Student: How can a small protein grip a site where exposed strand backbone, which needs hydrogen bonds, lies among greasy and polar side chains? The target is a bacterial bulb-type lectin domain-containing protein.

Target sequence: MSLPFTLPPVVPSENDRLHPGQSLQPGQYIDSANGQYRFIYQQDGNLVLYRGSHPLWAAASNGPTGHCIMQEDGNLVIYVNNTPIWASGTNGHPMGTLVMQNDGNAVIYGAVWASNTVQA

The starting minibinder, 66 residues long: MRVLTIDEAVELYRREGMRGFENISVRDDKGELIQVLPLPSAPPAPPTDADVAEFERILREHFAAL

Predicted complex (target, then binder):
């Protein structure tokens, strides 16, 4: 309740992203803000990016279902019964956030630790 | 891996869209780093001015969360 900069509930901002720790259950999706692109974990177990009804990309994870999670380590992973069956391979990026963008790209934005030393 | 300033990243995005962002990190004025990691997808149309503004907003928003 103490976050004064979140948008009101009548404007569902950030339906276009998975925050760290959030997941897609089978049939769940995020849509780009312009409504043209859908990133969906399907009930057939596949993870697919659509423009309208046209598939643009797929993980080819068809099979038994689990959930697709944007992990806090920056890796996007599909788990079935606690076994990873597909991953983006982007671990090592804390606070990783997946955004389904208006340009048709799904993009993970993740931090790099300050232990890499600030340099000019 | 390449490290760009925010302004350089915005100009790369304007010129090449997400296609240019393989193995790219972005650094703000404080030296904080964010990595931009597009998933593979079909090439989209070139970014519009609105897409560029949104990309910059997304980057600055993530930096503000650090």
């Amino acid at each position: 309740m103490s976050l004064p900069f979140t948008l009101p509930p009548v404007v569902p901002s950030e339906n276009d992203r998975l925050h760290p720790g959030q997941s897609l259950q089978p049939g769940q999706y995020i849509d780009s803000a312009n409504g043209q692109y859908r990133f969906i974990y399907q009930q057939d177990g596949n993870l697919v990016l659509y423009r309208g009804s046209h598939p643009l990309w797929a993980a080819a994870s068809n099979g038994p279902t689990g959930h697709c999670i944007m992990q806090e380590d920056g890796n996007l992973v599909i788990y079935v019964n606690n076994t990873p069956i597909w991953a983006s391979g982007t671990n090592g990026h804390p606070m990783g956030t997946l955004v389904m963008q208006n340009d048709g790209n799904a993009v993970i934005y993740g931090a790099v630790w300050a232990s890499n030393t600030v340099q000019a | 891996m390449r490290v760009l300033t925010i302004d350089e990243a915005v100009e790369l995005y304007r010129r090449e869209g997400m296609r240019g962002f393989e193995n790219i990190s972005v650094r703000d004025d404080k030296g904080e780093l964010i990595q931009v990691l597009p998933l593979p997808s079909a090439p989209p149309a070139p970014p519009t001015d609105a897409d560029v503004a949104e990309f910059e907003r997304i980057l600055r928003e993530h930096f503000a969360a650090l």

Tutor: The binder begins with its third strand paired to the target's backbone, while its loops and helices reach the surrounding surface. Every complex here is a computed model, and every outcome is a prediction drawn from it, with nothing measured. Each variant is built on the best design so far, the current lead, and compared with it.

Student: What happens with G31I and I58V? Binder G31, in the third strand, has no steady target contact, while I58, in the second helix, rests against target V99 and Y109.

Tutor: The pair is predicted to destabilize the complex greatly, and no reliable bound arrangement emerges. Valine may leave a gap in the hydrophobic contact, or losing glycine may strain the binder's backbone, but the two effects cannot be separated.

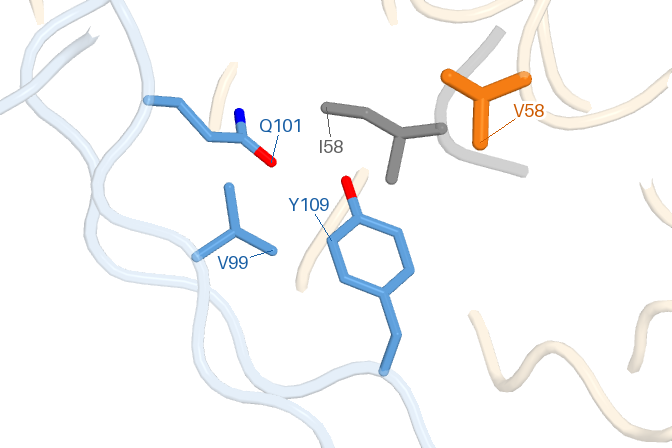
I58V overlaid on the earlier design's pose, with the old side chain gray, the new one orange, and target V99, Q101 and Y109 blue. The close-ups each come from a single predicted structure, whose polar contacts are dashed; the text goes by what most predictions agree on, which may be fewer bonds.

Student: And P38F? This third-strand proline only grazes target A106 and V107.

Tutor: That variant is less likely to bind, by the model. Phenylalanine does settle against target V107, so the contacts don't explain the setback. Perhaps proline's rigidity helps shape the strand.

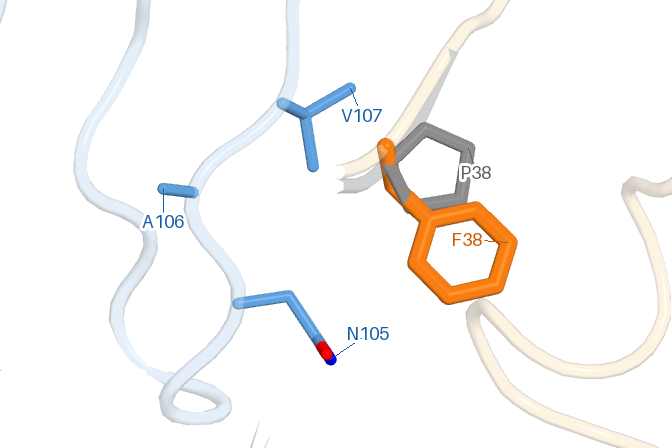
P38F beside target N105, A106 and V107.

Student: What about M18Q with R27Y? The binder's loop residue M18 lies against target N105 and V107, and R27, in the second strand, has no lasting partner on the target.

Tutor: Binding becomes far less likely in the model, which cannot place the binder with confidence. A polar amide may suit target V107 less than methionine does, though the tyrosine could also be responsible.

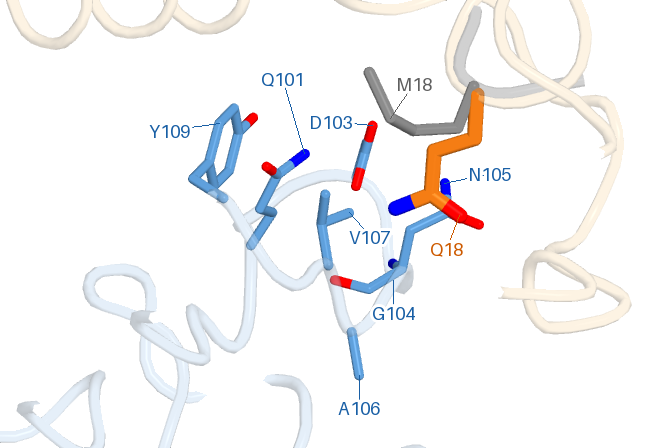
M18Q overlaid on the earlier pose, near target Q101, N105 and V107.

Student: Take Q35E with A42S. Binder Q35, in the third strand, leans on and hydrogen-bonds to target H93, and pairs its backbone with target G110. In a binder loop, A42 sits against target L56.

Tutor: Together they are predicted to stabilize the complex, and this variant becomes the current lead. E35 keeps glutamine's contacts, while S42 only brushes target L56. A carboxylate may be a better partner for histidine, especially if the ring carries some positive charge, but neither substitution can be credited alone.

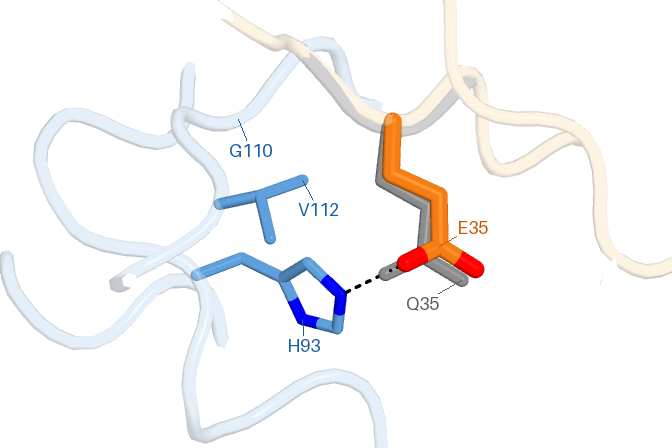
Q35E with target H93, G110 and V112.

Student: What does E35K do, replacing that glutamate beside target H93 and G110?

Tutor: It is predicted to destabilize the complex severely. The binder's placement is too uncertain to read contacts from. Charge reversal is a plausible cause: glutamine and glutamate can both accept a hydrogen bond from histidine, whereas lysine's positive tip cannot.

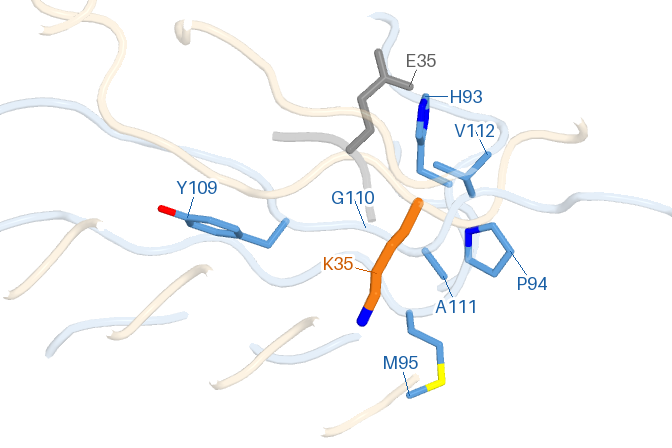
E35K overlaid on the earlier pose, near target H93, M95 and G110.

Student: Suppose the same glutamate changes through E35P, while S42A restores alanine at the light contact with target L56.

Tutor: By the model, this variant is much less likely to bind, and it has no dependable pose. Proline is the likelier culprit, since the starting design accommodates A42. It lacks both the backbone NH used in strand pairing and a polar group for target H93.

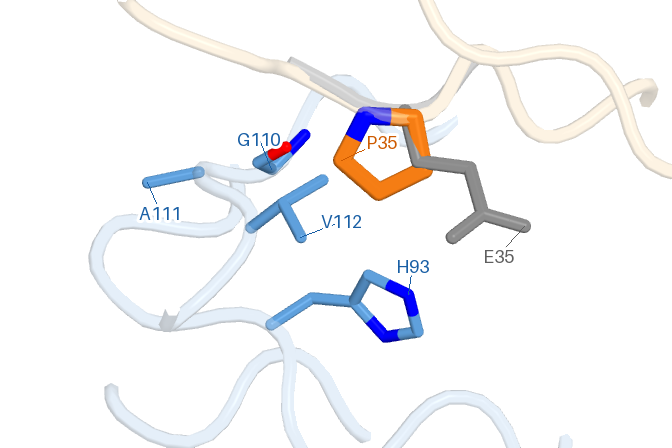
E35P overlaid on the earlier pose, with target H93, G110, A111 and V112.

Student: How about Y13N? That tyrosine in the binder's first helix hydrogen-bonds to target D103.

Tutor: A large destabilization is predicted, with no trustworthy placement of the binder. Asparagine can also donate hydrogen bonds, but it is probably too short to reach the aspartate. The lost ring may also support the binder's own fold.

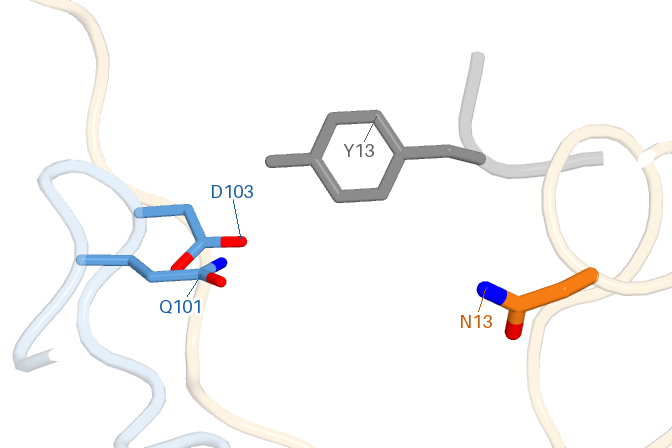
Y13N overlaid on the earlier pose, near target Q101 and D103.

Student: What of L37R with E61N? Binder L37, in the third strand, nestles among target T90, H93 and I108 and pairs its backbone with I108. E61, in the second helix, forms a salt bridge with target R17.

Tutor: The model makes binding far less likely and settles on no clear arrangement. Arginine would bring charge into a partly hydrophobic spot, and asparagine would give up the salt bridge. Either could do the damage.

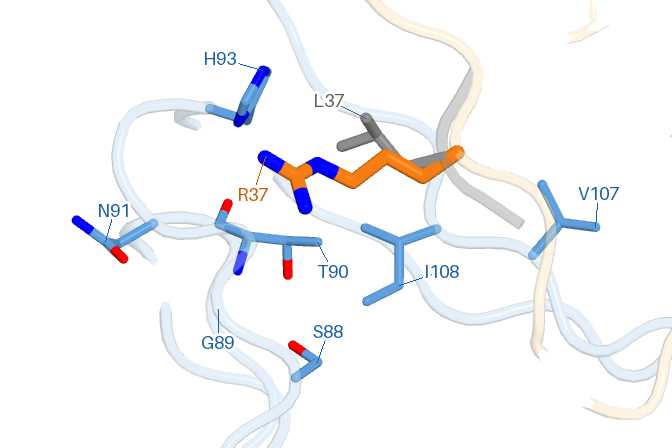
L37R overlaid on the earlier pose, among target S88, T90, H93 and I108.

Student: And M18F with L33S? Binder M18 covers target N105 and V107, while L33, in the third strand, meets target V112 through both side chain and backbone.

Tutor: These substitutions are predicted to destabilize the complex sharply. F18 still lies against both of methionine's partners, and S33 keeps the backbone bond but loses the packing with target V112. That loss may matter, although a rigid ring at position 18 could also fit poorly.

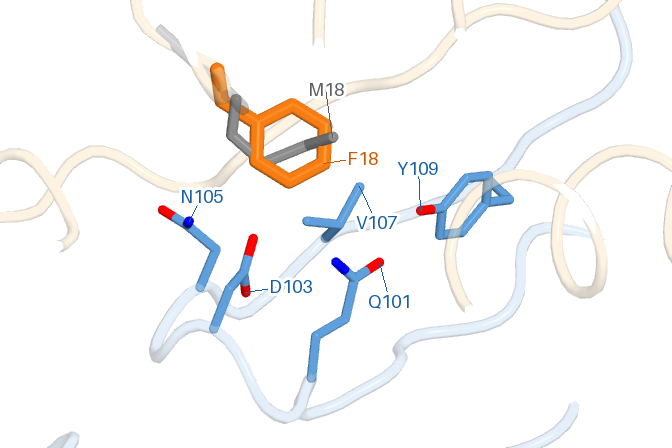
M18F near target Q101, N105 and V107.

Student: What about S25A, in the binder's second strand, where serine only skims target V112?

Tutor: This variant is more likely to bind, by the model, so A25 joins E35 and S42 in the current lead. Alanine makes the same faint contact, leaving the gain unexplained at the interface. It might suit the binder's own packing better.

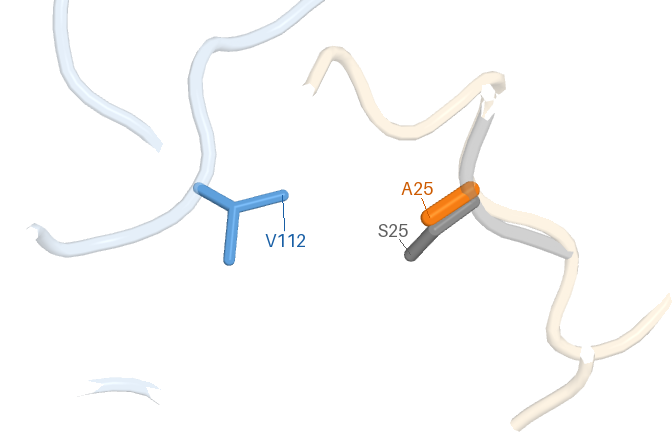
S25A beside target V112.

Student: How does M18S fare, changing only the methionine over target N105 and V107?

Tutor: It is predicted to destabilize the complex greatly. Serine still touches target N105 but no longer reaches V107, which suggests that covering this valine is part of methionine's contribution.

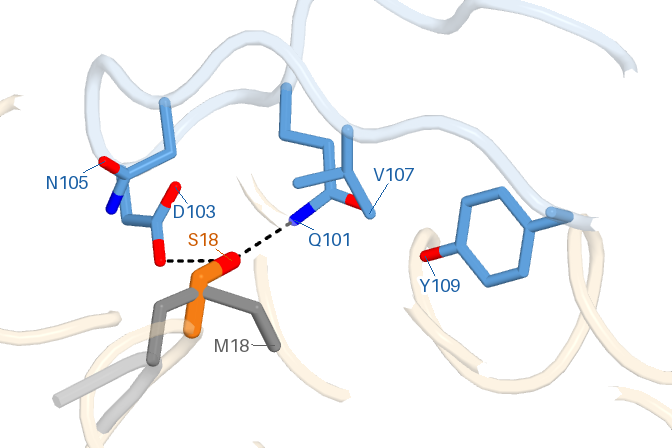
M18S near target Q101, N105 and V107.

Student: And L37Y, at the binder leucine that sits among target T90, H93 and I108?

Tutor: Binding is much less likely, by the model. Tyrosine keeps the backbone bond to target I108 and the contact with T90, but loses the packing against H93 and I108. The long, flat ring apparently cannot sit where leucine does, and backbone pairing does not make up for it.

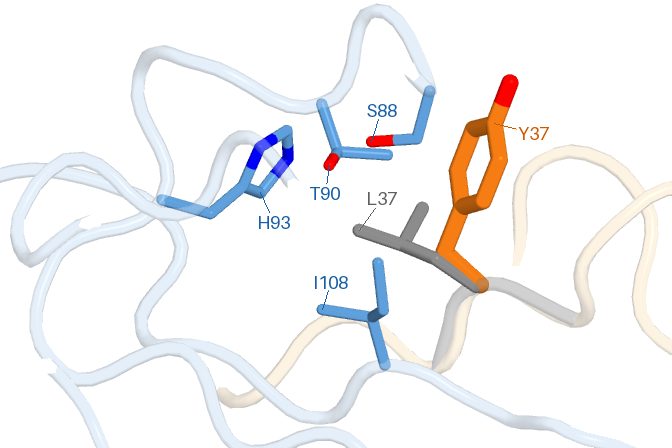
L37Y with target S88, T90, H93 and I108.

Student: What if M18Q comes with L33I? Again the methionine contacts target N105 and V107, and the leucine contacts target V112.

Tutor: The combination is predicted to destabilize the complex. I33 preserves both packing and backbone bonding with target V112, and Q18 keeps methionine's contacts while adding a hydrogen bond to target Q101. That bond may not repay the cost of taking an amide out of water, or isoleucine's shape may fit less well. Since Q18 allows a defined pose here, R27Y may have contributed to the earlier result, though the backgrounds differ.

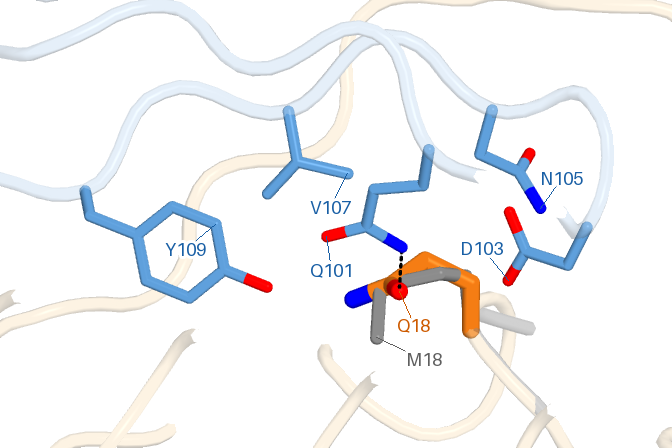
M18Q with target Q101, N105 and V107.

Student: What does P43N do? This binder loop proline makes no consistent contact with the target.

Tutor: It is predicted to stabilize the complex, and N43 is carried into the current lead. Asparagine finds no steady target partner either, so the contacts offer no direct explanation. A freer loop might let its neighbors settle more comfortably.

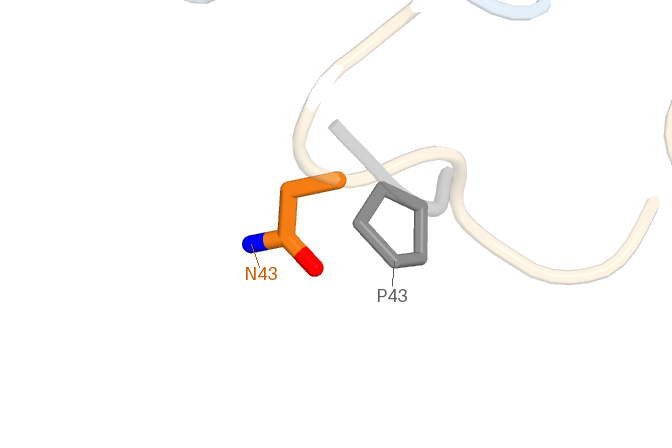
P43N, with no target residue close enough to be drawn.

Student: Consider L37V with A65S. Binder L37 fits against target T90, H93 and I108, and A65, in the second helix, lightly touches target M95.

Tutor: By the model, the variant is far less likely to bind. V37 retains the contact with target H93 and the backbone bond, but its side chain loses T90 and I108, while S65 has no steady contact. Elsewhere, binder L39 gains target L98, but binder I34, I58 and H62 lose target Y109, V99 and T97, respectively. Valine may be too short, shifting the interface, though the serine could share the blame.

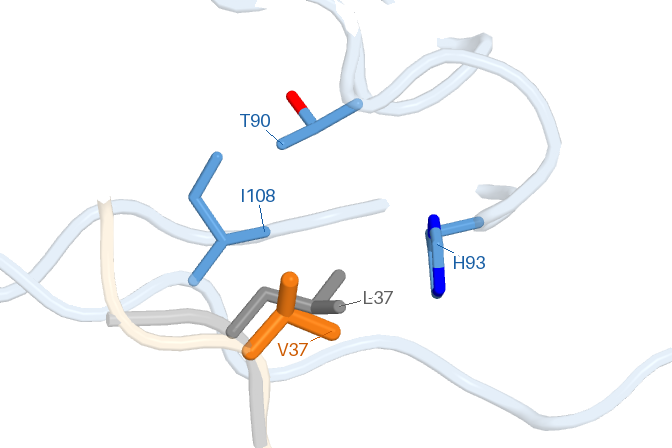
L37V with target T90, H93 and I108.

Student: And A45F, at a binder loop alanine with no regular target partner?

Tutor: Predicted stability is essentially unchanged, and the current lead stays. Phenylalanine does not engage the target either, so its extra hydrophobic surface presumably adds nothing to the interface.

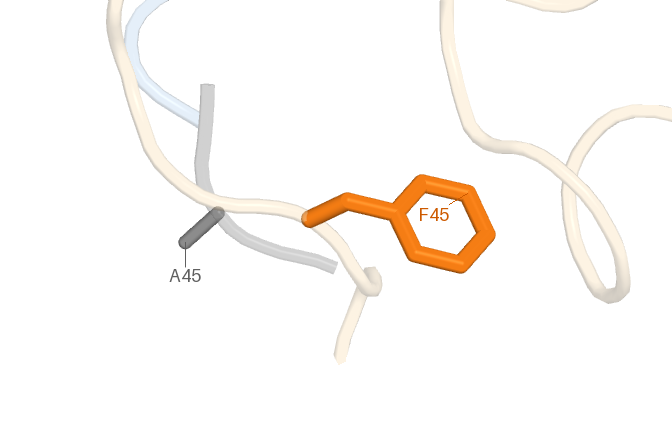
A45F, with no target residue near enough to show.

Student: Which design comes out best overall?

Tutor: The one carrying S25A, Q35E, A42S and P43N: MRVLTIDEAVELYRREGMRGFENIAVRDDKGELIEVLPLPSSNPAPPTDADVAEFERILREHFAAL

By the model, it is far more likely to bind than the starting design, and its interface is confidently predicted. Binder S42 now rests on target L56 and hydrogen-bonds to its backbone.

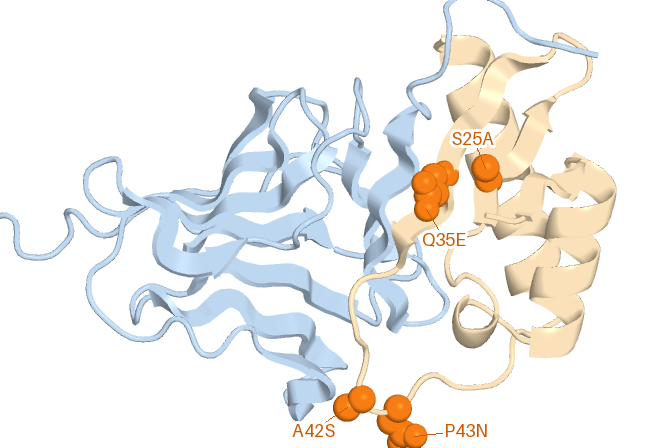
The whole final complex, with the target pale blue, the binder pale orange, and side chains that differ from the start as orange spheres.

Student: So what does this target want from a binder?

Tutor: The predictions favor an extended segment in which binder positions 33, 35, 37 and 39 pair with the backbone of target V112, G110, I108 and A106. Along it, they favor leucine at 37, a hydrogen-bond acceptor such as glutamate at 35 facing target H93, and probably a hydrophobic side chain at 33. Nearby, they prefer flexible, nonpolar methionine at 18 over target V107, and tyrosine at 13 reaching target D103.

The modeled interface also has binder L39 against target F39, A106 and I108, binder F55, I58, L59 and H62 around target Y109, and binder E61 paired with target R17, though no variant isolates their contributions. Away from the main contacts, the predictions favor alanine at 25, proline at 38 and asparagine at 43.

They disfavor lysine at 35, tyrosine at 37, and short polar residues at 13 or 18. Proline at 35 and arginine or valine at 37 also look best avoided, although that evidence comes from paired substitutions.